# Designing a minibinder against a NifU-type domain

A cysteine, the second in a Cys-x-x-Cys motif, marks one edge of this binding site. The target is the NIF system FeS cluster assembly NifU C-terminal domain-containing protein from Hyphomicrobiales, and the binder is a helical protein of 92 residues. Every structure and outcome here comes from computation, with no binding measurements behind it.

Target: MRQDQTFSKPASESERARIIAETLEALREKFRADGGDIALVSIDGPRVKVRLAGACVGCGAANETLGFVRKQLSLALGGGPVSVIPALDAEPA

Starting binder: DFSFEEFFRKYKKFYKKAPDNKKEYIKKAFDLMMKMFEKIEKRVKDKRKRKIYMWYITVIFNQFLDQYEDDPDEDAFKLLRDSFKDILKKIR

Structure prediction before any mutation:
């Protein structure tokens, strides 16, 4: 009954993607209460790309916010490496 | 706002306190980050974009340090290295 909840790693990549999306959606309520937002952009293996609204890109607060989100995703996935990277617009070098 | 001086100060404290068996990977990750800064400086001409990419590199590195406390060393380092490689593709 509890094997697939907070203590188990996802059984498939599809389940992993679902858990990531659901976790980020749950966090949106918290961010919106503070005048911001977070949206899932893409998942590429352990790298989860998100877009933060209401936070300044290049500020120290955004670093801490992204770290908090990473920790929440890690817990939801049963541990293991995961990173939360901010979406940069597709800007050529 | 974001301060590279504060960032490097925090890194030095973290490194000093790290167990000896973790210092090798932490140092490797730091050296990779410094190479990324150098490449961004060379390849990204727009001043605003350069600042954003350099900040972005520090986000990835901070998450590596955070993961290092929780996860196996090699998995965290691989994630960092692969993330930096993806950035290099974008700034080519």
């Amino acid at each position: 009954m509890r094997q697939d909840q907070t203590f188990s790693k996802p059984a498939s990549e599809s389940e992993r993607a679902r858990i990531i999306a659901e976790t980020l959606e749950a966090l949106r309520e918290k961010f919106r209460a503070d005048g911001g937002d977070i949206a899932l952009v893409s998942i590429d293996g352990p790298r989860v790309k998100v877009r933060l609204a209401g936070a300044c890109v290049g500020c120290g607060a955004a670093n801490e916010t992204l770290g908090f989100v990473r920790k929440q995703l890690s817990l939801a996935l049963g541990g293991g490496p995961v990173s939360v990277i901010p979406a940069l617009d597709a800007e050529p070098a | 706002d974001f301060s590279f001086e504060e960032f490097f100060r925090k890194y030095k404290k973290f490194y000093k306190k790290a167990p000896d068996n973790k210092k090798e990977y932490i140092k490797k990750a730091f050296d990779l980050m410094m190479k990324m800064f150098e490449k961004i400086e060379k390849r990204v001409k727009d001043k605003r974009k350069r600042k954003i990419y350099m900040w972005y590199i520090t986000v990835i590195f901070n998450q590596f340090l955070d993961q290092y406390e929780d996860d196996p060393d090699e998995d965290a380092f691989k994630l960092l290295r692969d993330s930096f490689k993806d950035i290099l593709k974008k700034i080519r």

The binder's helix 3 runs from that cysteine, C59, past target L66 and R70, while helix 4 faces target strands carrying R47 and S83. Substitutions always refer to the binder. Each variant is built on and compared with the baseline, the best design so far.

## Q67L

Binder Q67, on helix 3, lies against target R70 and hydrogen-bonds to the backbone of V82. What does leucine do here?

Result: The variant ranks lower and is set aside. L67 only grazes target V82 and S83. Its side chain cannot form hydrogen bonds, which probably explains the drop.

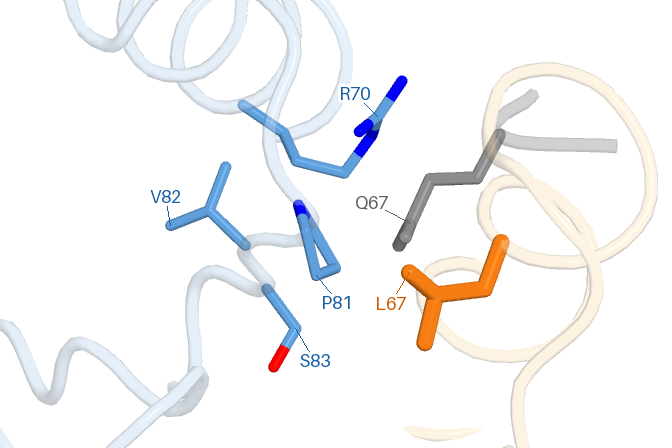
Q67L near target R70, P81, V82 and S83, with the old side chain gray, the new one orange and target residues blue. The close-ups each come from a single predicted structure, whose polar contacts are dashed; the text counts only contacts that most of the models share.

## Y56I

Binder Y56, also on helix 3, rests on target I85, P86 and L88. How does isoleucine compare?

Result: Y56I outperforms the baseline in silico and is carried forward. I56 keeps P86 and L88 but leaves I85. A compact aliphatic group may suit this nonpolar patch, though the contacts alone do not explain the gain.

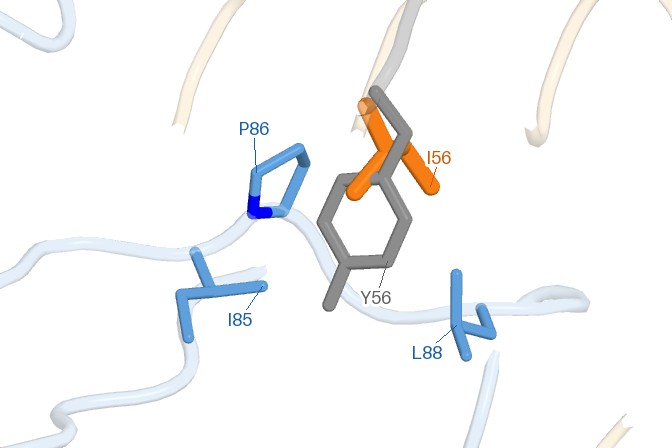
Y56I with target I85, P86 and L88.

## D1S + S83D

Binder D1 brushes target G60, and binder S83, on helix 4, lightly contacts target R47, S83 and I85. What follows from removing one acid and adding another?

Result: The pair is expected to enhance affinity and joins the baseline. D83 forms a salt bridge with target R47, hydrogen-bonds to target S83 and rests on I85, while binder S1 only skims the target. Pairing an acid with the arginine is a plausible cause, but neither substitution is tested alone.

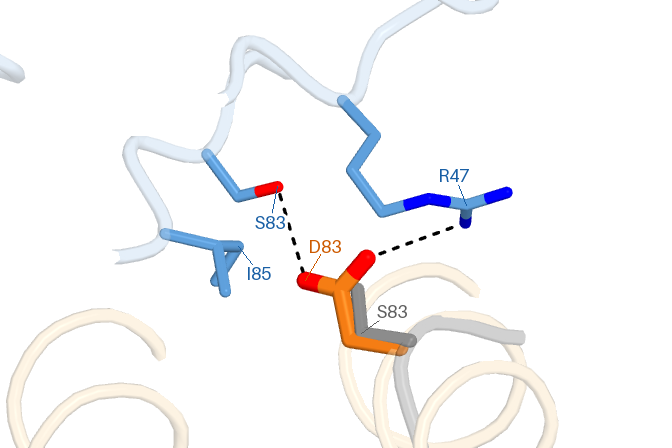
S83D with target R47, S83 and I85.

## Y53F

Binder Y53, on helix 3, leans on target L88. Does its hydroxyl matter?

Result: Y53F scores level with the baseline and is not kept. F53 still meets L88, suggesting that the ring suffices.

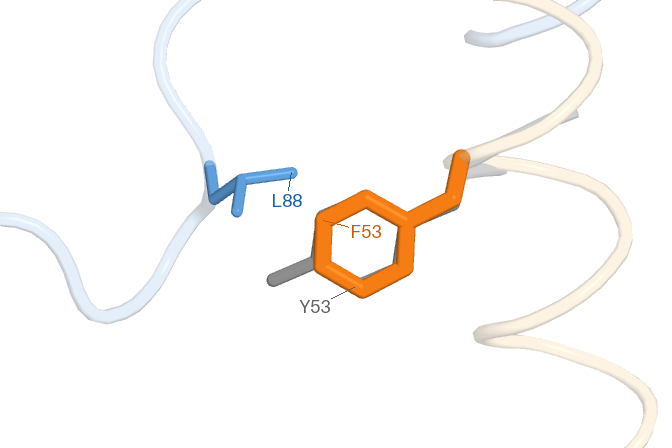
Y53F beside target L88.

## Q63F + D83W

Binder Q63, on helix 3, contacts target R70 and V84 and hydrogen-bonds to the V84 backbone. Binder D83 pairs with target R47 and bonds to S83. How do aromatic rings fare in their place?

Result: The variant scores far below the baseline and is dropped. No reliable binding arrangement emerges, so new contacts cannot be described. Lost polar interactions or added bulk at either position could be responsible.

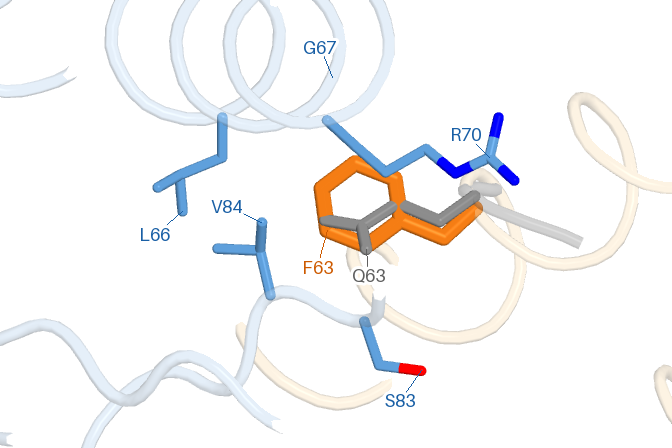
Q63F with target L66, G67, R70, S83 and V84.

## K90R

Binder K90, on helix 4, makes a salt bridge with target E91 but lies near the similarly charged K49. What changes with arginine?

Result: The ranking is essentially unchanged, and lysine stays. R90 preserves both the attraction and the repulsion, consistent with an even trade.

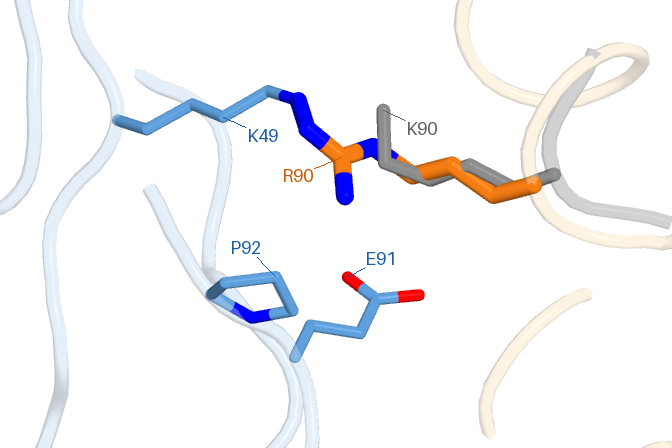
K90R with target K49, E91 and P92.

## V59L

Binder V59, on helix 3, sits against target L66. What is the effect of a longer side chain?

Result: V59L performs much like the baseline in silico and is not adopted. L59 additionally reaches target N63 and P86, while binder T58 loses its hydrogen bond to N63. Extra contact need not bring a predicted gain.

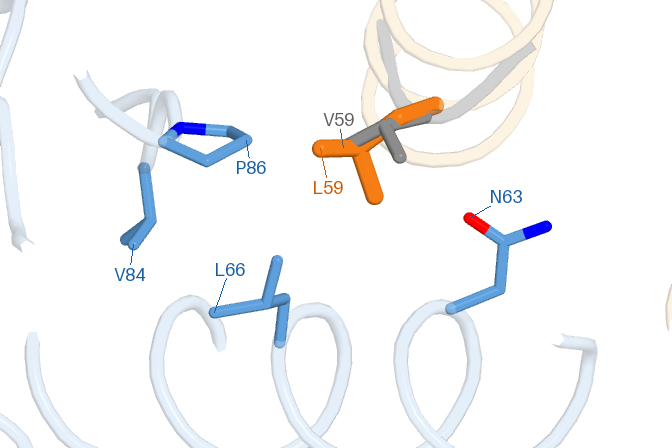
V59L with target N63, L66, V84 and P86.

## I56Y + T58S + D83N

Binder I56 touches target P86 and L88, binder T58 bonds to target N63, and binder D83 pairs with target R47. How does changing them together work out?

Result: The variant ranks alongside the baseline, which stands. Y56 regains target I85 and S58 keeps the N63 bond. N83 loses the salt bridge but still touches R47 and bonds to target S83. Neither isoleucine at 56 nor a charge at 83 appears indispensable, although effects could offset one another.

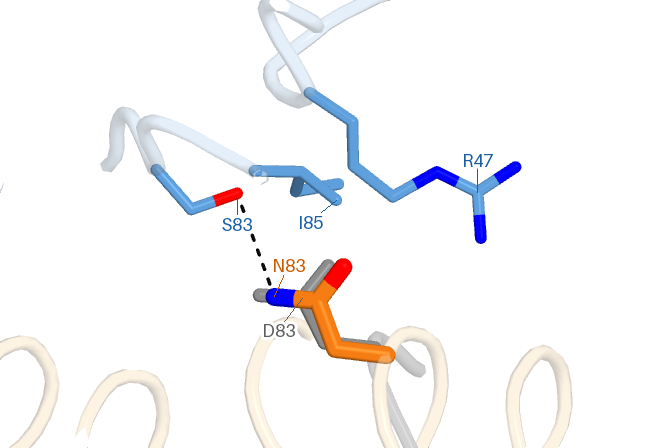
D83N with target R47, S83 and I85.

## S1G + F2A + V59I

In the binder's opening loop, S1 skims target C59 and G60, and F2 rests on C59. Binder V59 meets target L66. What happens when the first two shrink and the third grows?

Result: Predicted affinity is about the same, so the baseline remains. G1 and A2 make no persistent target contact, while I59 touches L66 and P86. The loop seems to contribute little, unless I59 compensates.

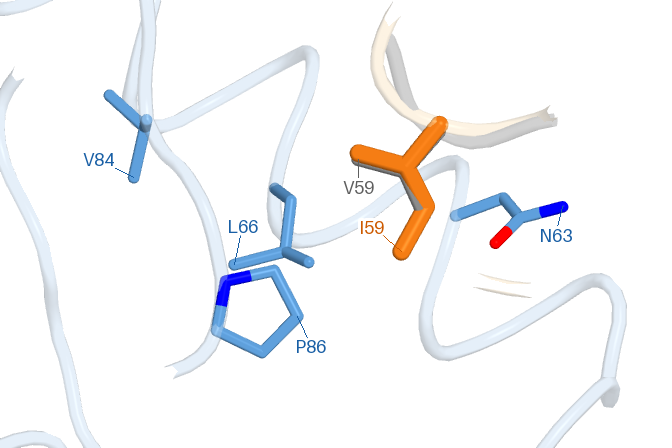
V59I with target N63, L66, V84 and P86.

## N62L + D83Y

Binder N62, on helix 3, hydrogen-bonds to target N63, and binder D83 engages target R47, S83 and I85. How do leucine and tyrosine serve here?

Result: This combination underperforms heavily in silico and is discarded. L62 scarcely reaches N63. Y83 lies on R47 and I85 without the salt bridge or the bond to target S83. Alongside the D83W variant, this hints that large rings fit poorly at 83, but N62L may share responsibility.

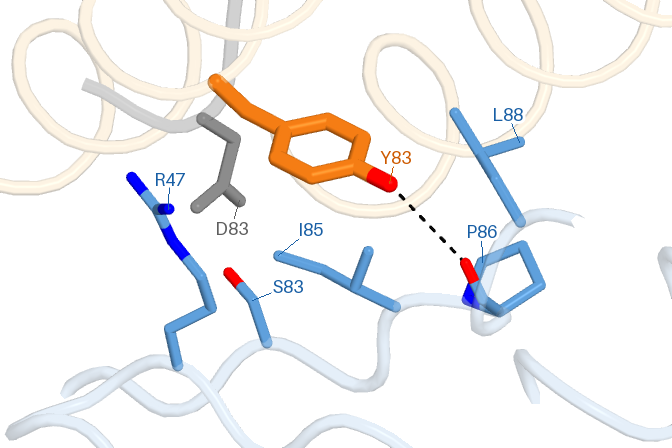
D83Y with target R47, S83, I85, P86 and L88.

## L79A

Binder L79, on helix 4, nestles among target P46, P81, V82 and S83. What does trimming it to alanine do?

Result: L79A is expected to reduce affinity sharply, and leucine stays. A79 merely brushes target R47, and binder D83 loses its bond to target S83. A methyl group is probably too small to fill the space leucine occupies.

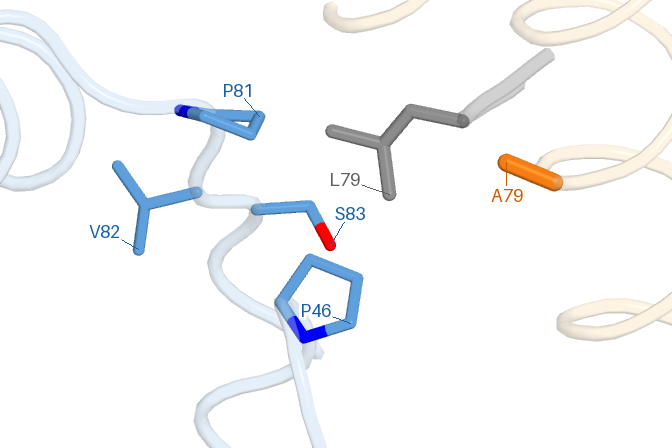
L79A with target P46, P81, V82 and S83.

## S1G + F2L

Binder S1 and F2 both lie by target C59. What difference do glycine and leucine make?

Result: The pair scores on a par with the baseline and is not retained. G1 has no lasting contact and L2 just grazes target G60, further evidence that this loop matters little.

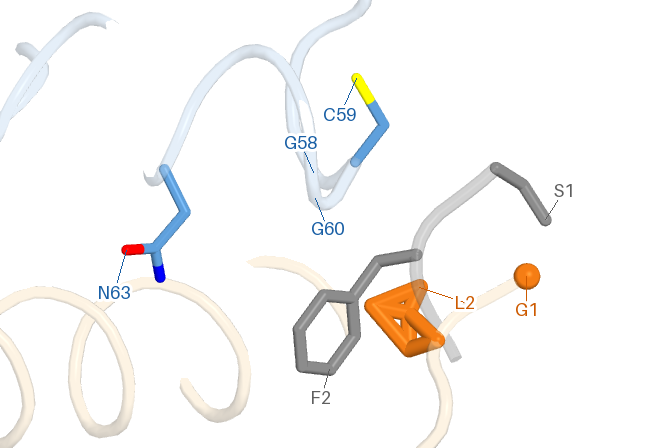
F2L and S1G with target G58, C59, G60 and N63.

## F2H + N62L + Q67D

Binder F2 touches target C59, while binder N62 and Q67 hydrogen-bond to target N63 and the V82 backbone, respectively. How does this combination compare?

Result: It ranks lower and is left behind. H2 meets target G60, L62 rests on N63, and D67 forms a salt bridge with R70. The new charge pair may not repay the lost hydrogen bonds. As with Q67L, the V82 bond is gone, though its share of the decline is not isolated.

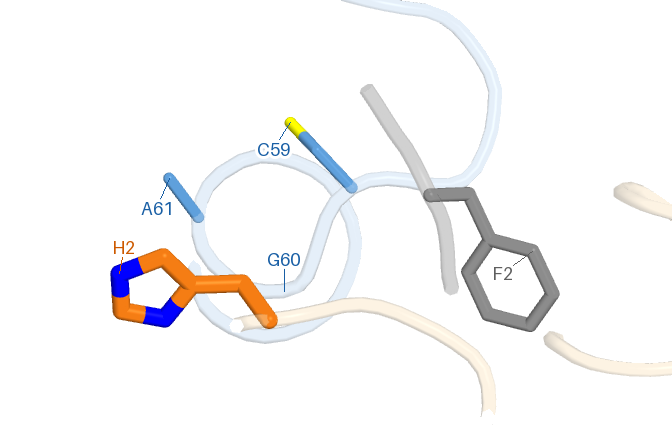
F2H with target C59, G60 and A61, the old binder overlaid on the new pose.

## L79T

Binder L79 covers target P46, P81, V82 and S83. What happens with threonine?

Result: L79T scores below the baseline and is not kept. T79 makes only glancing contact with target P81 and S83. Like alanine, it seems too short for this largely nonpolar spot.

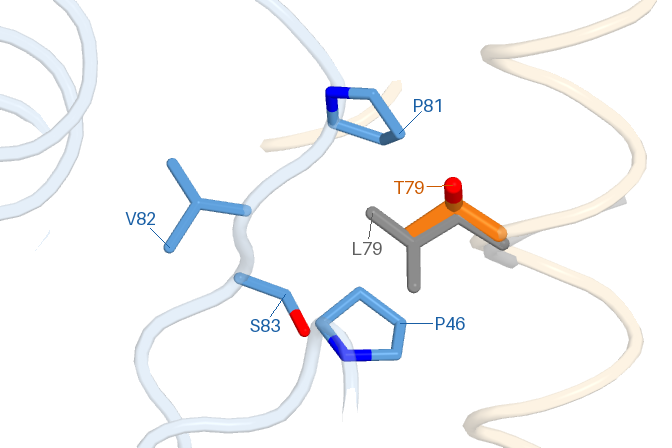
L79T with target P46, P81, V82 and S83.

## K10F + Q63L + L79I

Binder K10, on helix 1, pairs with target E64. Binder Q63 bonds to the target's V84 backbone, and binder L79 sits by target P46 and P81. What comes of making all three substitutions?

Result: The variant ranks far lower and is dropped. F10 has no stable target contact, L63 meets L66 and V84 without the hydrogen bond, and I79 retains only P46. Any of these could contribute, and the change at 79 hints that shape matters as well as size.

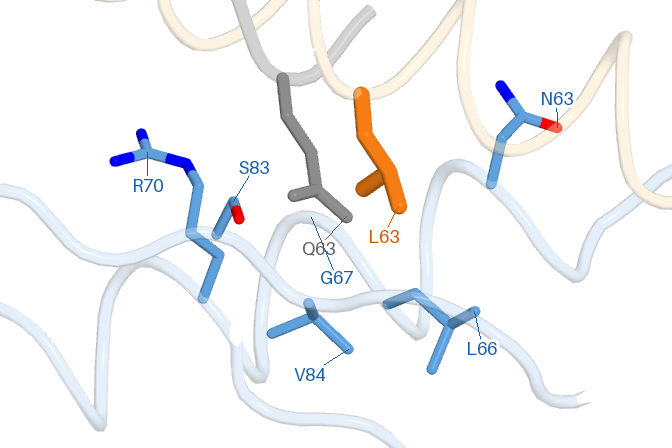
Q63L with target N63, L66, G67, R70, S83 and V84.

## W55F + D70E + K90Y

Binder W55, on helix 3, lies on target G58, A62, L66 and P86. Binder D70 has no consistent contact in this baseline, and binder K90 pairs with target E91 while sitting near K49. What do their replacements bring?

Result: The variant outperforms the baseline in silico and replaces it. F55 settles on target C59, A62 and N63, and E70 forms salt bridges with R70 and K71. Y90 rests on target P92, giving up the E91 pairing but removing the repulsion from K49. Glutamate's longer reach and the relieved repulsion are plausible benefits, but credit cannot go to any single substitution.

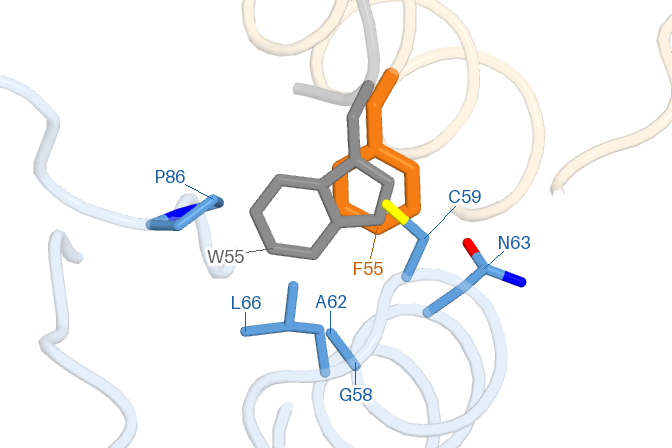
W55F with target G58, C59, A62, N63, L66 and P86.

## The final design

The best design carries D1S + W55F + Y56I + D70E + S83D + K90Y. It ranks far higher than the starting binder, and its interface is predicted with confidence.

Final binder: SFSFEEFFRKYKKFYKKAPDNKKEYIKKAFDLMMKMFEKIEKRVKDKRKRKIYMFIITVIFNQFLDQYEEDPDEDAFKLLRDDFKDILKYIR

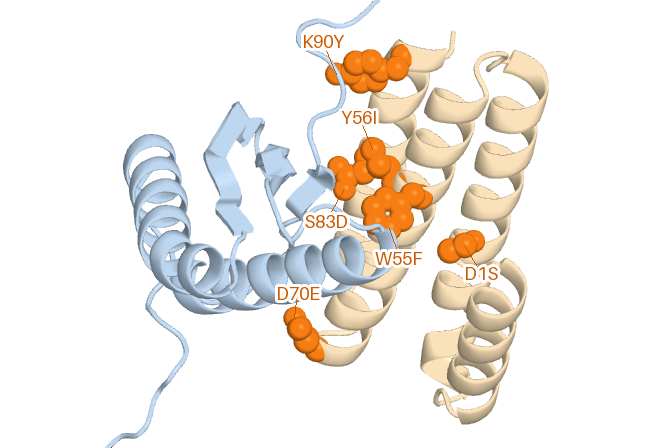
The final complex, with the target pale blue, the binder pale orange and side chains that differ from the start as orange spheres.

## What this target wants

The predictions most clearly favor leucine at binder position 79, against target P46 and P81 through S83. Along helix 3 they favor nonpolar groups: a ring at 53 and isoleucine at 56 near target L88, and valine, leucine or isoleucine at 59 against target L66.

They also favor binder Q63 and Q67, whose amides hydrogen-bond to the target backbone at V84 and V82, with more direct evidence for Q67. A small polar residue suits binder position 83, where aspartate pairs with target R47 and asparagine appears tolerated. Binder E70, facing target R70 and K71, is supported only together with F55 and Y90. The binder's first two positions look flexible in what they accept.

The predictions argue against shrinking L79 or trading Q67 for leucine. Large rings at 83 and nonpolar residues at 62 or 63 also look best avoided, although those warnings rest on combined substitutions.